Target: helix-turn-helix transcriptional regulator from *Paenibacillus* sp. RUD330 (possibly one domain of it): MTQVGQKLGERLTGERHRRGMDQHQFSDKLKISRAALSHYEKGRREPSLTLIASFADTLGVSCDYLLGRTSDPGNGGFRDE

Starting antibody Fv, with H: marking the heavy chain and L: the light chain, each numbered sequentially: VH: QVQLVQSGAEVKKPGSSVKVSCKASGGSVRRYIISWVRQAPGQGLEWMGWITPSVDVTNYAQKFQGRVIITADESSNTAYMELNSLKSEDTAVYYCAKIRVRYDPSNPSVPTFDLDIWGQGTMVTVSS VL: DIVLTQTPLSLPVSLGDQASISCRSSQSLVESDPNISLHWYLQKPGQSPKLLIYKISNRASGVPDRFSGSGSGTDFTLKISRVEAEDLGVYFCSQIGPFSPITFGAGTKLELK

Structures and outcomes alike are computed, not measured: each effect on binding is inferred from how a structure prediction model rated the interface.

## Step 1: H:V57G

H:V57 sits in CDR-H2, where its side chain packs against the target's M21, Q25 and K29. The mutation to glycine removes that side chain.

The mutant is a poorer predicted binder, so the starting antibody remains the best design so far. The new residue's placement is too uncertain to read contacts from. A likely reason is that glycine has no side chain to fill the space valine occupied.

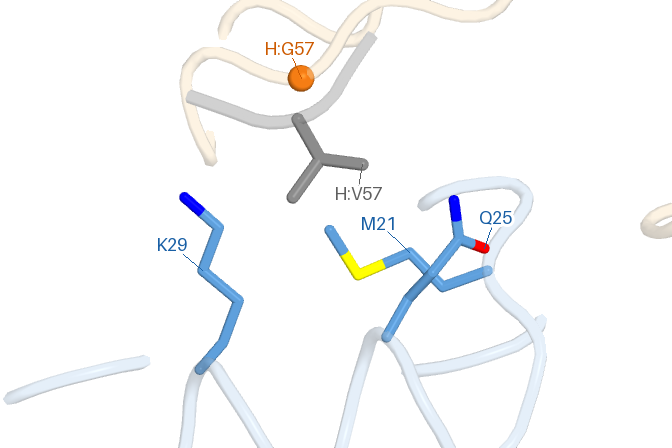
Close-up of H:V57G with the target's M21, Q25 and K29; the old side chain is gray, the new one orange and the target's residues blue. Each close-up shows one of several predicted models, with close polar atoms joined by dashes; the description keeps to bonds found in a majority of the models.

## Step 2: H:R31L/L:F99R

H:R31, in CDR-H1, lies close to the target's R79, a residue of like charge. L:F99, in CDR-L3, packs against H17, M21 and D22. One mutation removes a positive charge from the binder; the other adds one.

The calculation disfavors the pair, and the starting antibody is kept. Neither new side chain is placed with confidence. Perhaps a charged arginine is a poor substitute for the aromatic surface of L:F99, but the two mutations are not tested separately.

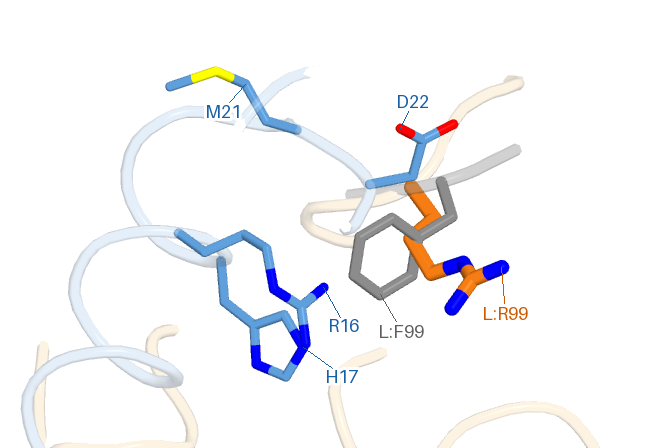
Close-up of L:F99R with the target's R16, H17, M21 and D22.

## Step 3: H:S109I/H:F113W

Both positions are in CDR-H3. H:S109 only grazes the target's H17, while H:F113 packs on R18 and G20. The serine becomes a larger, greasy isoleucine, and the phenylalanine a larger aromatic.

Predicted affinity increases by a wide margin, and this double mutant becomes the best design so far. H:I109 now packs on E10 and T13, and its backbone hydrogen-bonds to H17. H:W113 keeps G20 but gives up R18. Elsewhere, H:R100 gains a salt bridge with D80, while H:N59 loses its hydrogen bonds to Q25 and the backbone of G20. The added nonpolar surface at 109 probably helps, though the pair shares the credit.

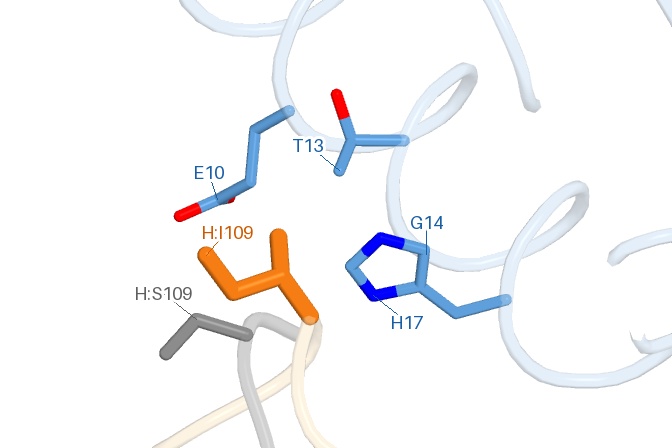
Close-up of H:S109I with the target's E10, T13, G14 and H17.

## Step 4: H:T58A/H:Y103R

H:T58, in CDR-H2, makes slight contact with the target's Q25. H:Y103, in CDR-H3, packs on R18. The mutations trim the first side chain and put a positive charge in place of the second.

The double mutant comes out behind in the prediction, so the step 3 design stays. H:R103 gains a salt bridge with E15 and packs on R18, P73 and D80, yet it also sits near the like charge of R18. Meanwhile H:R100 loses its salt bridge with D80. Charge repulsion and that lost bridge may outweigh the gains.

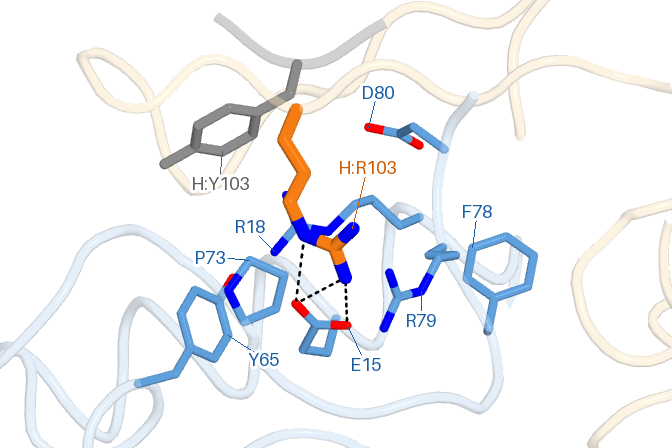
Close-up of H:Y103R with the target's E15, R18, Y65, P73, F78, R79 and D80.

## Step 5: H:I33Q

H:I33, in CDR-H1, packs on the target's R19 and F78. Glutamine is similar in length but polar.

This single mutation is strongly disfavored by the calculation, and isoleucine is retained. H:Q33 still packs on F78 and its side chain hydrogen-bonds to the backbone of R18, but contact with R19 is gone. The likely cost is a polar group placed against the aromatic F78, which one new hydrogen bond does not repay.

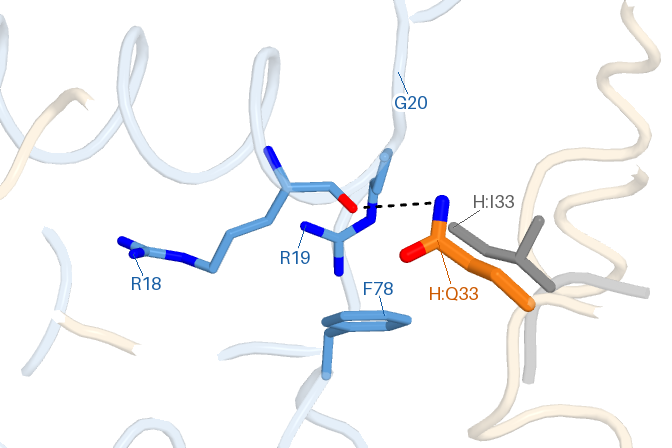
Close-up of H:I33Q with the target's R18, R19, G20 and F78.

## Step 6: H:V110Y

H:V110, in CDR-H3, has no steady contact with the target. The mutation swaps a small aliphatic side chain for a large aromatic one.

Tyrosine makes a better predicted binder, and the mutant becomes the best design so far. H:Y110 packs on the target's H17, and L:N35 now packs there too. Since this is a single mutation, the gain belongs to it; the probable source is new aromatic surface against the histidine.

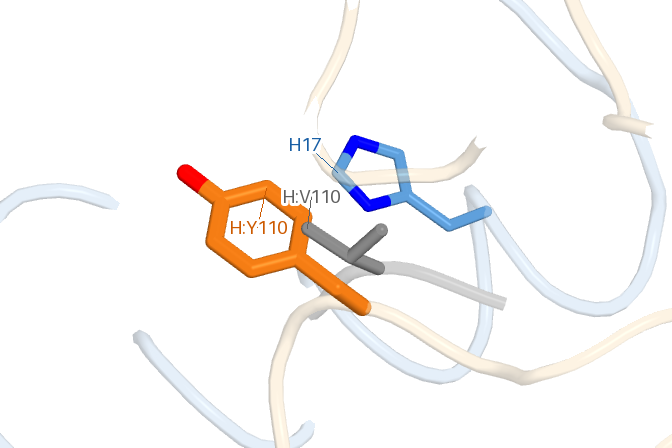
Close-up of H:V110Y with the target's H17.

## Step 7: H:V55L/L:N35D

H:V55, in CDR-H2, packs on the target's R19 and M21, and its backbone hydrogen-bonds to K29. L:N35, in CDR-L1, packs on H17 and hydrogen-bonds to it. Leucine is slightly larger than valine; aspartate is close in size to asparagine but carries a negative charge.

Predicted affinity decreases sharply, and the step 6 design is kept. Both new residues reproduce the contacts of the old ones. The losses are elsewhere: H:T52 leaves R19, while H:P108 and H:I109 leave E10. The local contacts do not explain the size of the drop.

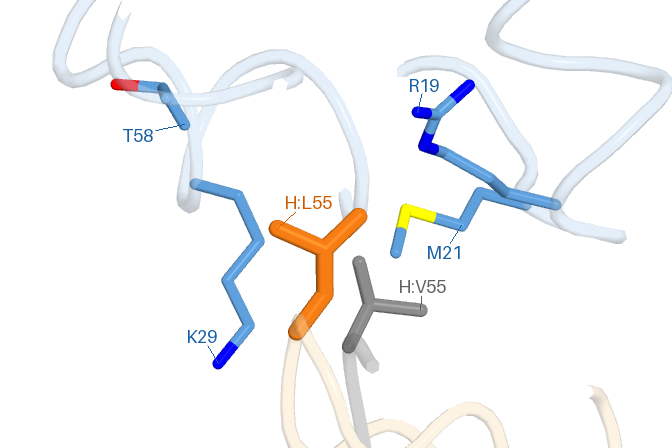
Close-up of H:V55L with the target's R19, M21, K29 and T58.

## Step 8: H:R102A/H:Y103K

These neighbors are in CDR-H3. H:R102 forms a salt bridge with the target's D80. H:Y103 hydrogen-bonds to E15 and packs on E15, R18, P73 and F78. Alanine removes one charge, while lysine introduces another next door.

The result is a poorer predicted binder, and the step 6 design stands. H:A102 has no steady contact, H:K103 merely brushes D80, and H:R100 loses its own salt bridge with D80. Losing positive partners for the acidic D80, along with the tyrosine's broad packing, plausibly accounts for the decline.

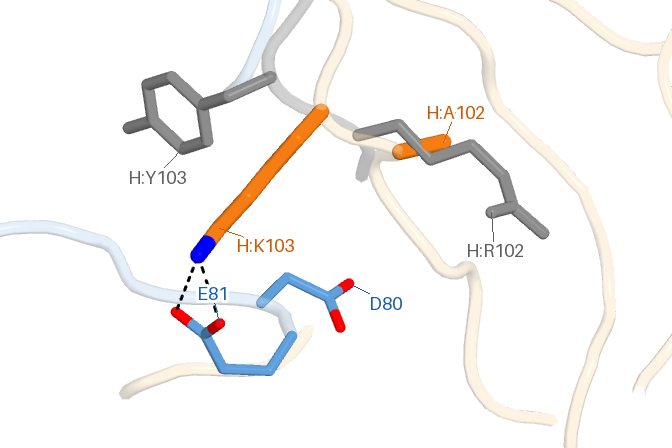
Close-up of H:Y103K and H:R102A, with the old binder laid onto the new pose, and the target's D80 and E81.

## Step 9: H:Y103W/L:N35S

H:Y103 still has its hydrogen bond to the target's E15 and its packing on E15, R18, P73 and F78. L:N35 packs on and hydrogen-bonds to H17. The mutations enlarge the aromatic and shorten the polar side chain.

The calculation puts this pair far behind, so both original residues remain. H:W103 packs on R18 alone, and L:S35 makes no steady contact. Serine may simply be too short to hold H17, and tryptophan lacks tyrosine's hydroxyl, but the shares of the loss cannot be divided.

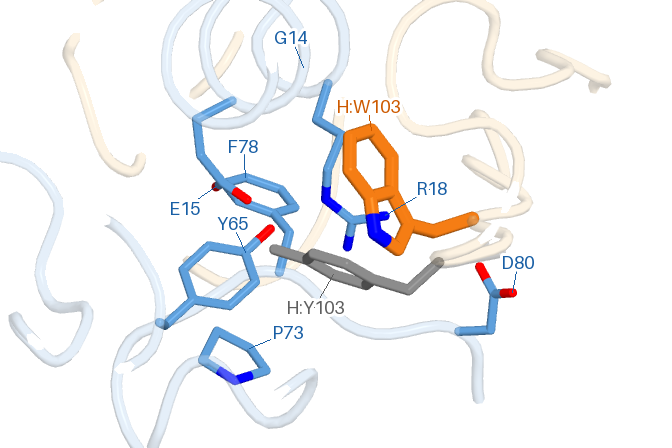
Close-up of H:Y103W with the target's G14, E15, R18, Y65, P73, F78 and D80.

## Step 10: H:W113S/L:F99W

H:W113, in CDR-H3, packs on the target's G20. L:F99, in CDR-L3, packs on H17, G20 and M21. The heavy chain loses an aromatic, while the light chain gets a larger one.

This is a much poorer predicted binder, and the step 6 design is unchanged. The model does not settle on a reliable position for either new residue. Serine offers far less surface than tryptophan, which may matter, but the effect of L:F99W cannot be isolated.

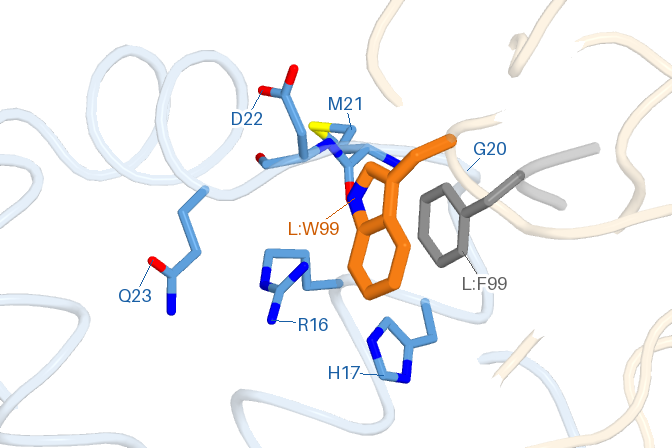
Close-up of L:F99W with the target's R16, H17, G20, M21, D22 and Q23.

## Step 11: H:Y32S/H:I109V

H:Y32, in CDR-H1, touches the target's F78 lightly. H:I109, in CDR-H3, packs on E10, and its backbone hydrogen-bonds to H17. Both mutations reduce size, but valine stays aliphatic.

Predicted affinity is essentially unchanged, and the step 6 design is carried forward. H:S32 keeps its faint contact with F78. H:V109 packs on E10 and T13 and preserves the backbone hydrogen bond, probably because it is nearly the same shape and just as nonpolar.

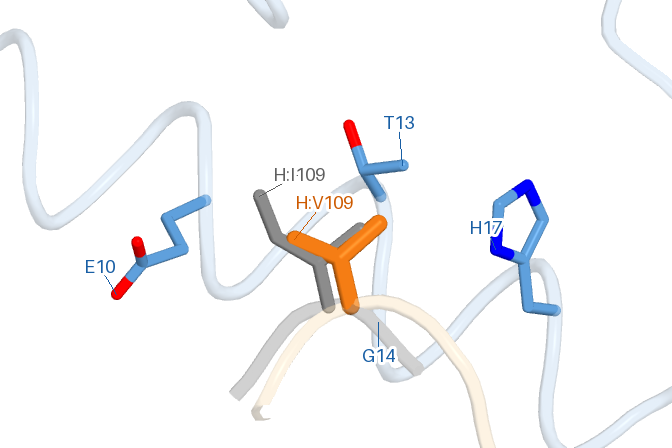
Close-up of H:I109V with the target's E10, T13, G14 and H17.

## Step 12: H:R31N/H:T52N

H:R31, in CDR-H1, packs on the target's N75 and R79 and hydrogen-bonds to the backbone of N75 and G77, but its charge is close to that of R79. H:T52, in CDR-H2, packs on R19 and hydrogen-bonds to its backbone. Both become asparagine.

The pair comes out ahead in the prediction and becomes the best design so far. H:N31 barely reaches F78. H:N52 keeps the hydrogen bond to the backbone of R19 and now packs on F78. Relief of the repulsion near R79 may contribute, but the two mutations share the gain.

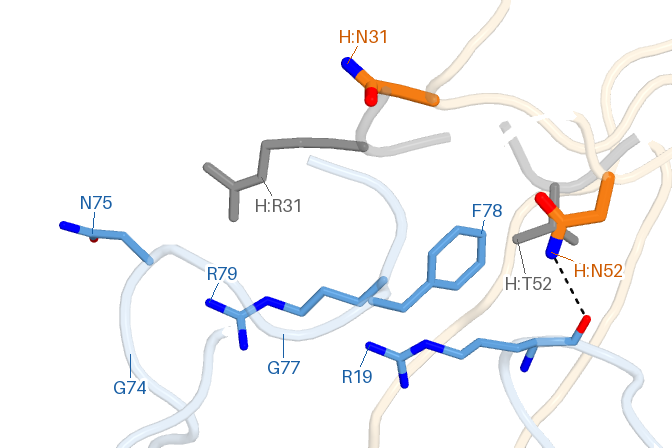
Close-up of H:R31N and H:T52N with the target's R19, G74, N75, G77, F78 and R79.

## Step 13: H:V57S/H:V101Q

H:V57, in CDR-H2, packs on the target's M21 and Q25. H:V101, in CDR-H3, packs on R18 and F78 and shares a backbone-to-backbone hydrogen bond with D80. Both valines give way to polar residues.

The calculation strongly disfavors the change, and the step 12 design stays. Neither new side chain has a dependable position. Replacing nonpolar surface with polar groups at two contact points is a reasonable explanation, with no way to apportion it.

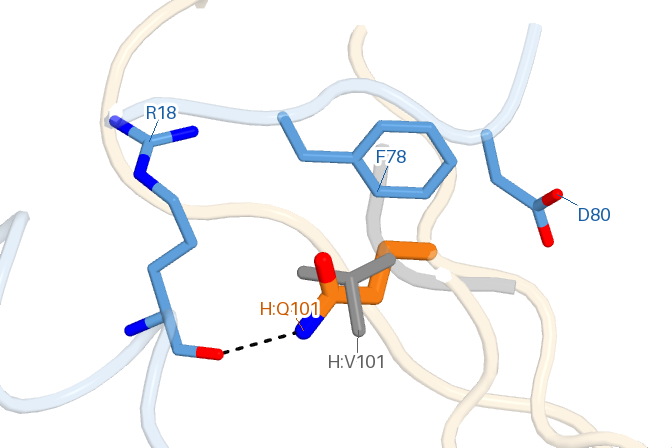
Close-up of H:V101Q with the target's R18, F78 and D80.

## Step 14: H:N52T/H:P105Y

H:N52 hydrogen-bonds to the backbone of the target's R19 and packs on F78. H:P105, in CDR-H3, just meets S71. The first mutation restores the starting threonine; the second adds a bulky aromatic.

Predicted affinity falls steeply, and asparagine and proline are kept. H:T52 retains the hydrogen bond but loses F78, while H:Y105 packs on S71. The backbone hydrogen bond between H:V101 and D80 also disappears. Lost contact with F78 may be part of the cause, although H:P105Y could be as much to blame.

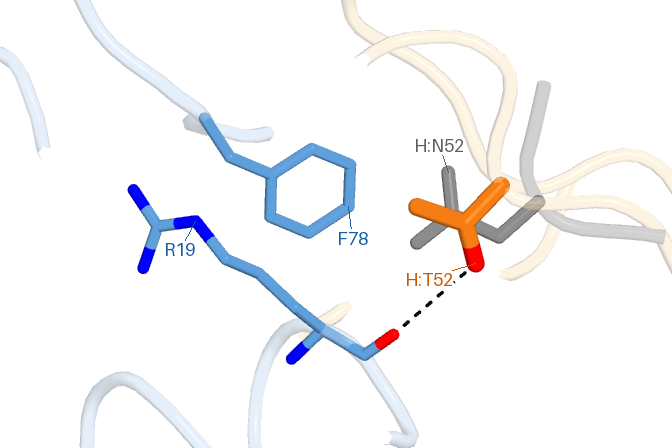
Close-up of H:N52T with the target's R19 and F78.

## Step 15: H:N31D/L:P98T

H:N31 lightly touches the target's F78. L:P98, in CDR-L3, has marginal contact with H17 and G20. The mutations bring in a negative charge and a small polar side chain.

This double mutant is a far poorer predicted binder, so the step 12 design remains. H:D31 has no steady contact, yet L:T98 packs on H17 and G20. Farther away, H:K98 loses its salt bridge with D80, H:V101 its backbone hydrogen bond there, and H:Y103 its packing on R79. Why these mutations would cause such distant losses is not clear from the contacts.

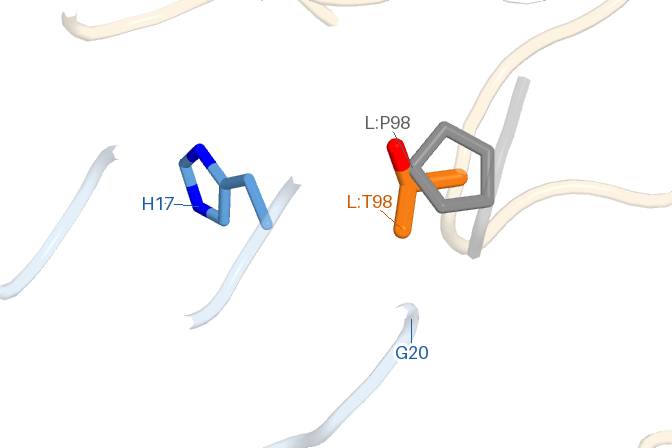
Close-up of L:P98T with the target's H17 and G20.

## Step 16: H:N52Y

H:N52 again starts with its hydrogen bond to the backbone of R19 and its packing on F78. Tyrosine is much larger and aromatic.

Alone, this mutation makes the predicted binding much weaker, and asparagine stays. H:Y52 packs on R19 and F78 but loses the hydrogen bond. The whole pose shifts: H:I33 leaves F78, H:W50 leaves G20 and H:V55 leaves K29. Tyrosine is probably too bulky for this spot.

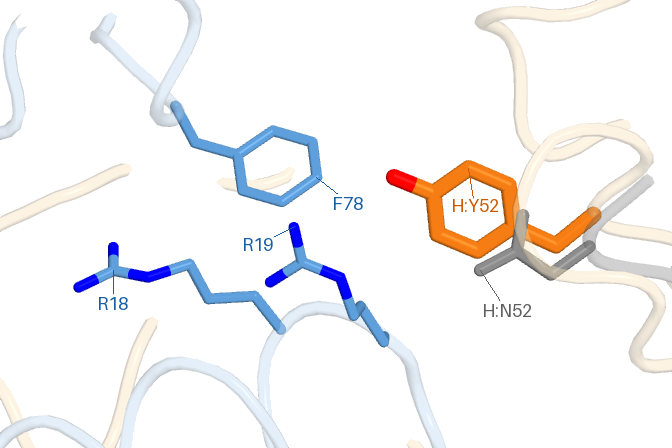
Close-up of H:N52Y with the target's R18, R19 and F78.

## Step 17: H:N52Y/H:V57F

The same tyrosine is paired with a larger side chain at H:V57, which packs on the target's M21 and Q25.

This version also falls far behind, and the step 12 design is kept. H:Y52 packs on R19, and H:F57 holds Q25 but not M21. H:Y103 and H:P105 gain contacts with Y65 and S71, while H:I33, H:W50 and H:V55 lose the same ones as in step 16. Excess bulk at 52 is again a likely cause; phenylalanine at 57 does not rescue it.

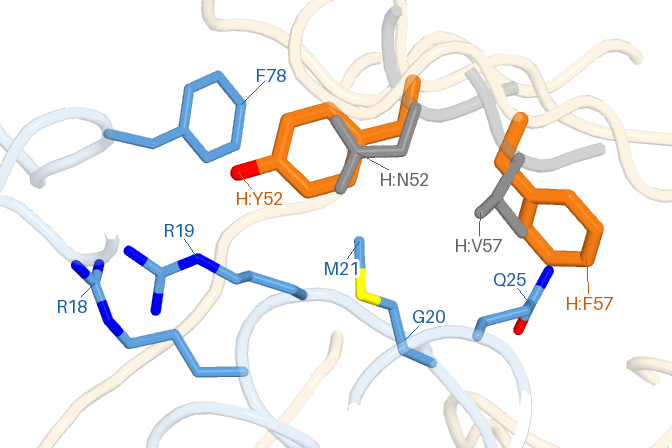
Close-up of H:V57F and H:N52Y with the target's R18, R19, G20, M21, Q25 and F78.

## The overall best

The best design overall is the one from step 12, carrying H:R31N, H:T52N, H:S109I, H:V110Y and H:F113W. It is a far better predicted binder than the starting antibody.

Final design: VH: QVQLVQSGAEVKKPGSSVKVSCKASGGSVRNYIISWVRQAPGQGLEWMGWINPSVDVTNYAQKFQGRVIITADESSNTAYMELNSLKSEDTAVYYCAKIRVRYDPSNPIYPTWDLDIWGQGTMVTVSS VL: DIVLTQTPLSLPVSLGDQASISCRSSQSLVESDPNISLHWYLQKPGQSPKLLIYKISNRASGVPDRFSGSGSGTDFTLKISRVEAEDLGVYFCSQIGPFSPITFGAGTKLELK

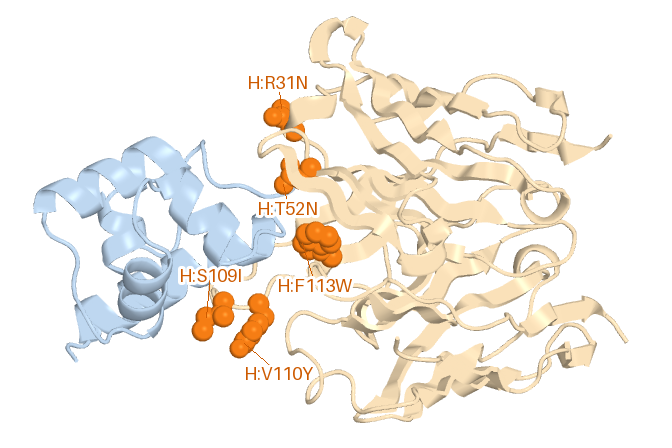
The whole final complex, with the target pale blue, the binder pale orange and the side chains that differ from the start shown as orange spheres.

## What this target wants from a binder

The predictions favor a mostly nonpolar and aromatic heavy-chain surface, supported by a few well-placed polar contacts.

In CDR-H3, position 109 suits an aliphatic side chain near E10 and T13: isoleucine and valine score alike. Tyrosine at 110 is the clearest gain, packing on H17. Tryptophan at 113 appears in the best design, but its effect is never isolated. Tyrosine at 103 outlasts arginine, lysine and tryptophan, though each was tested with a partner. Basic residues near D80, such as H:K98, look useful; losses of these salt bridges accompany several weaker designs.

In CDR-H1, position 33 needs a nonpolar side chain against F78, as glutamine alone is costly. Position 31 does best as asparagine, within a pair; arginine there sits close to R79.

In CDR-H2, position 57 calls for valine: glycine alone is worse, and serine and phenylalanine appear only in losing pairs. At 52, asparagine reaches both R19 and F78. Tyrosine is clearly too much, while the case against threonine is less certain.

On the light chain, L:F99 and L:N35 both meet H17, and every pair that changes either one loses predicted affinity.

What to avoid, then, is polar substitution at nonpolar contacts, extra bulk at 52 and positive charge crowded against the target's arginines.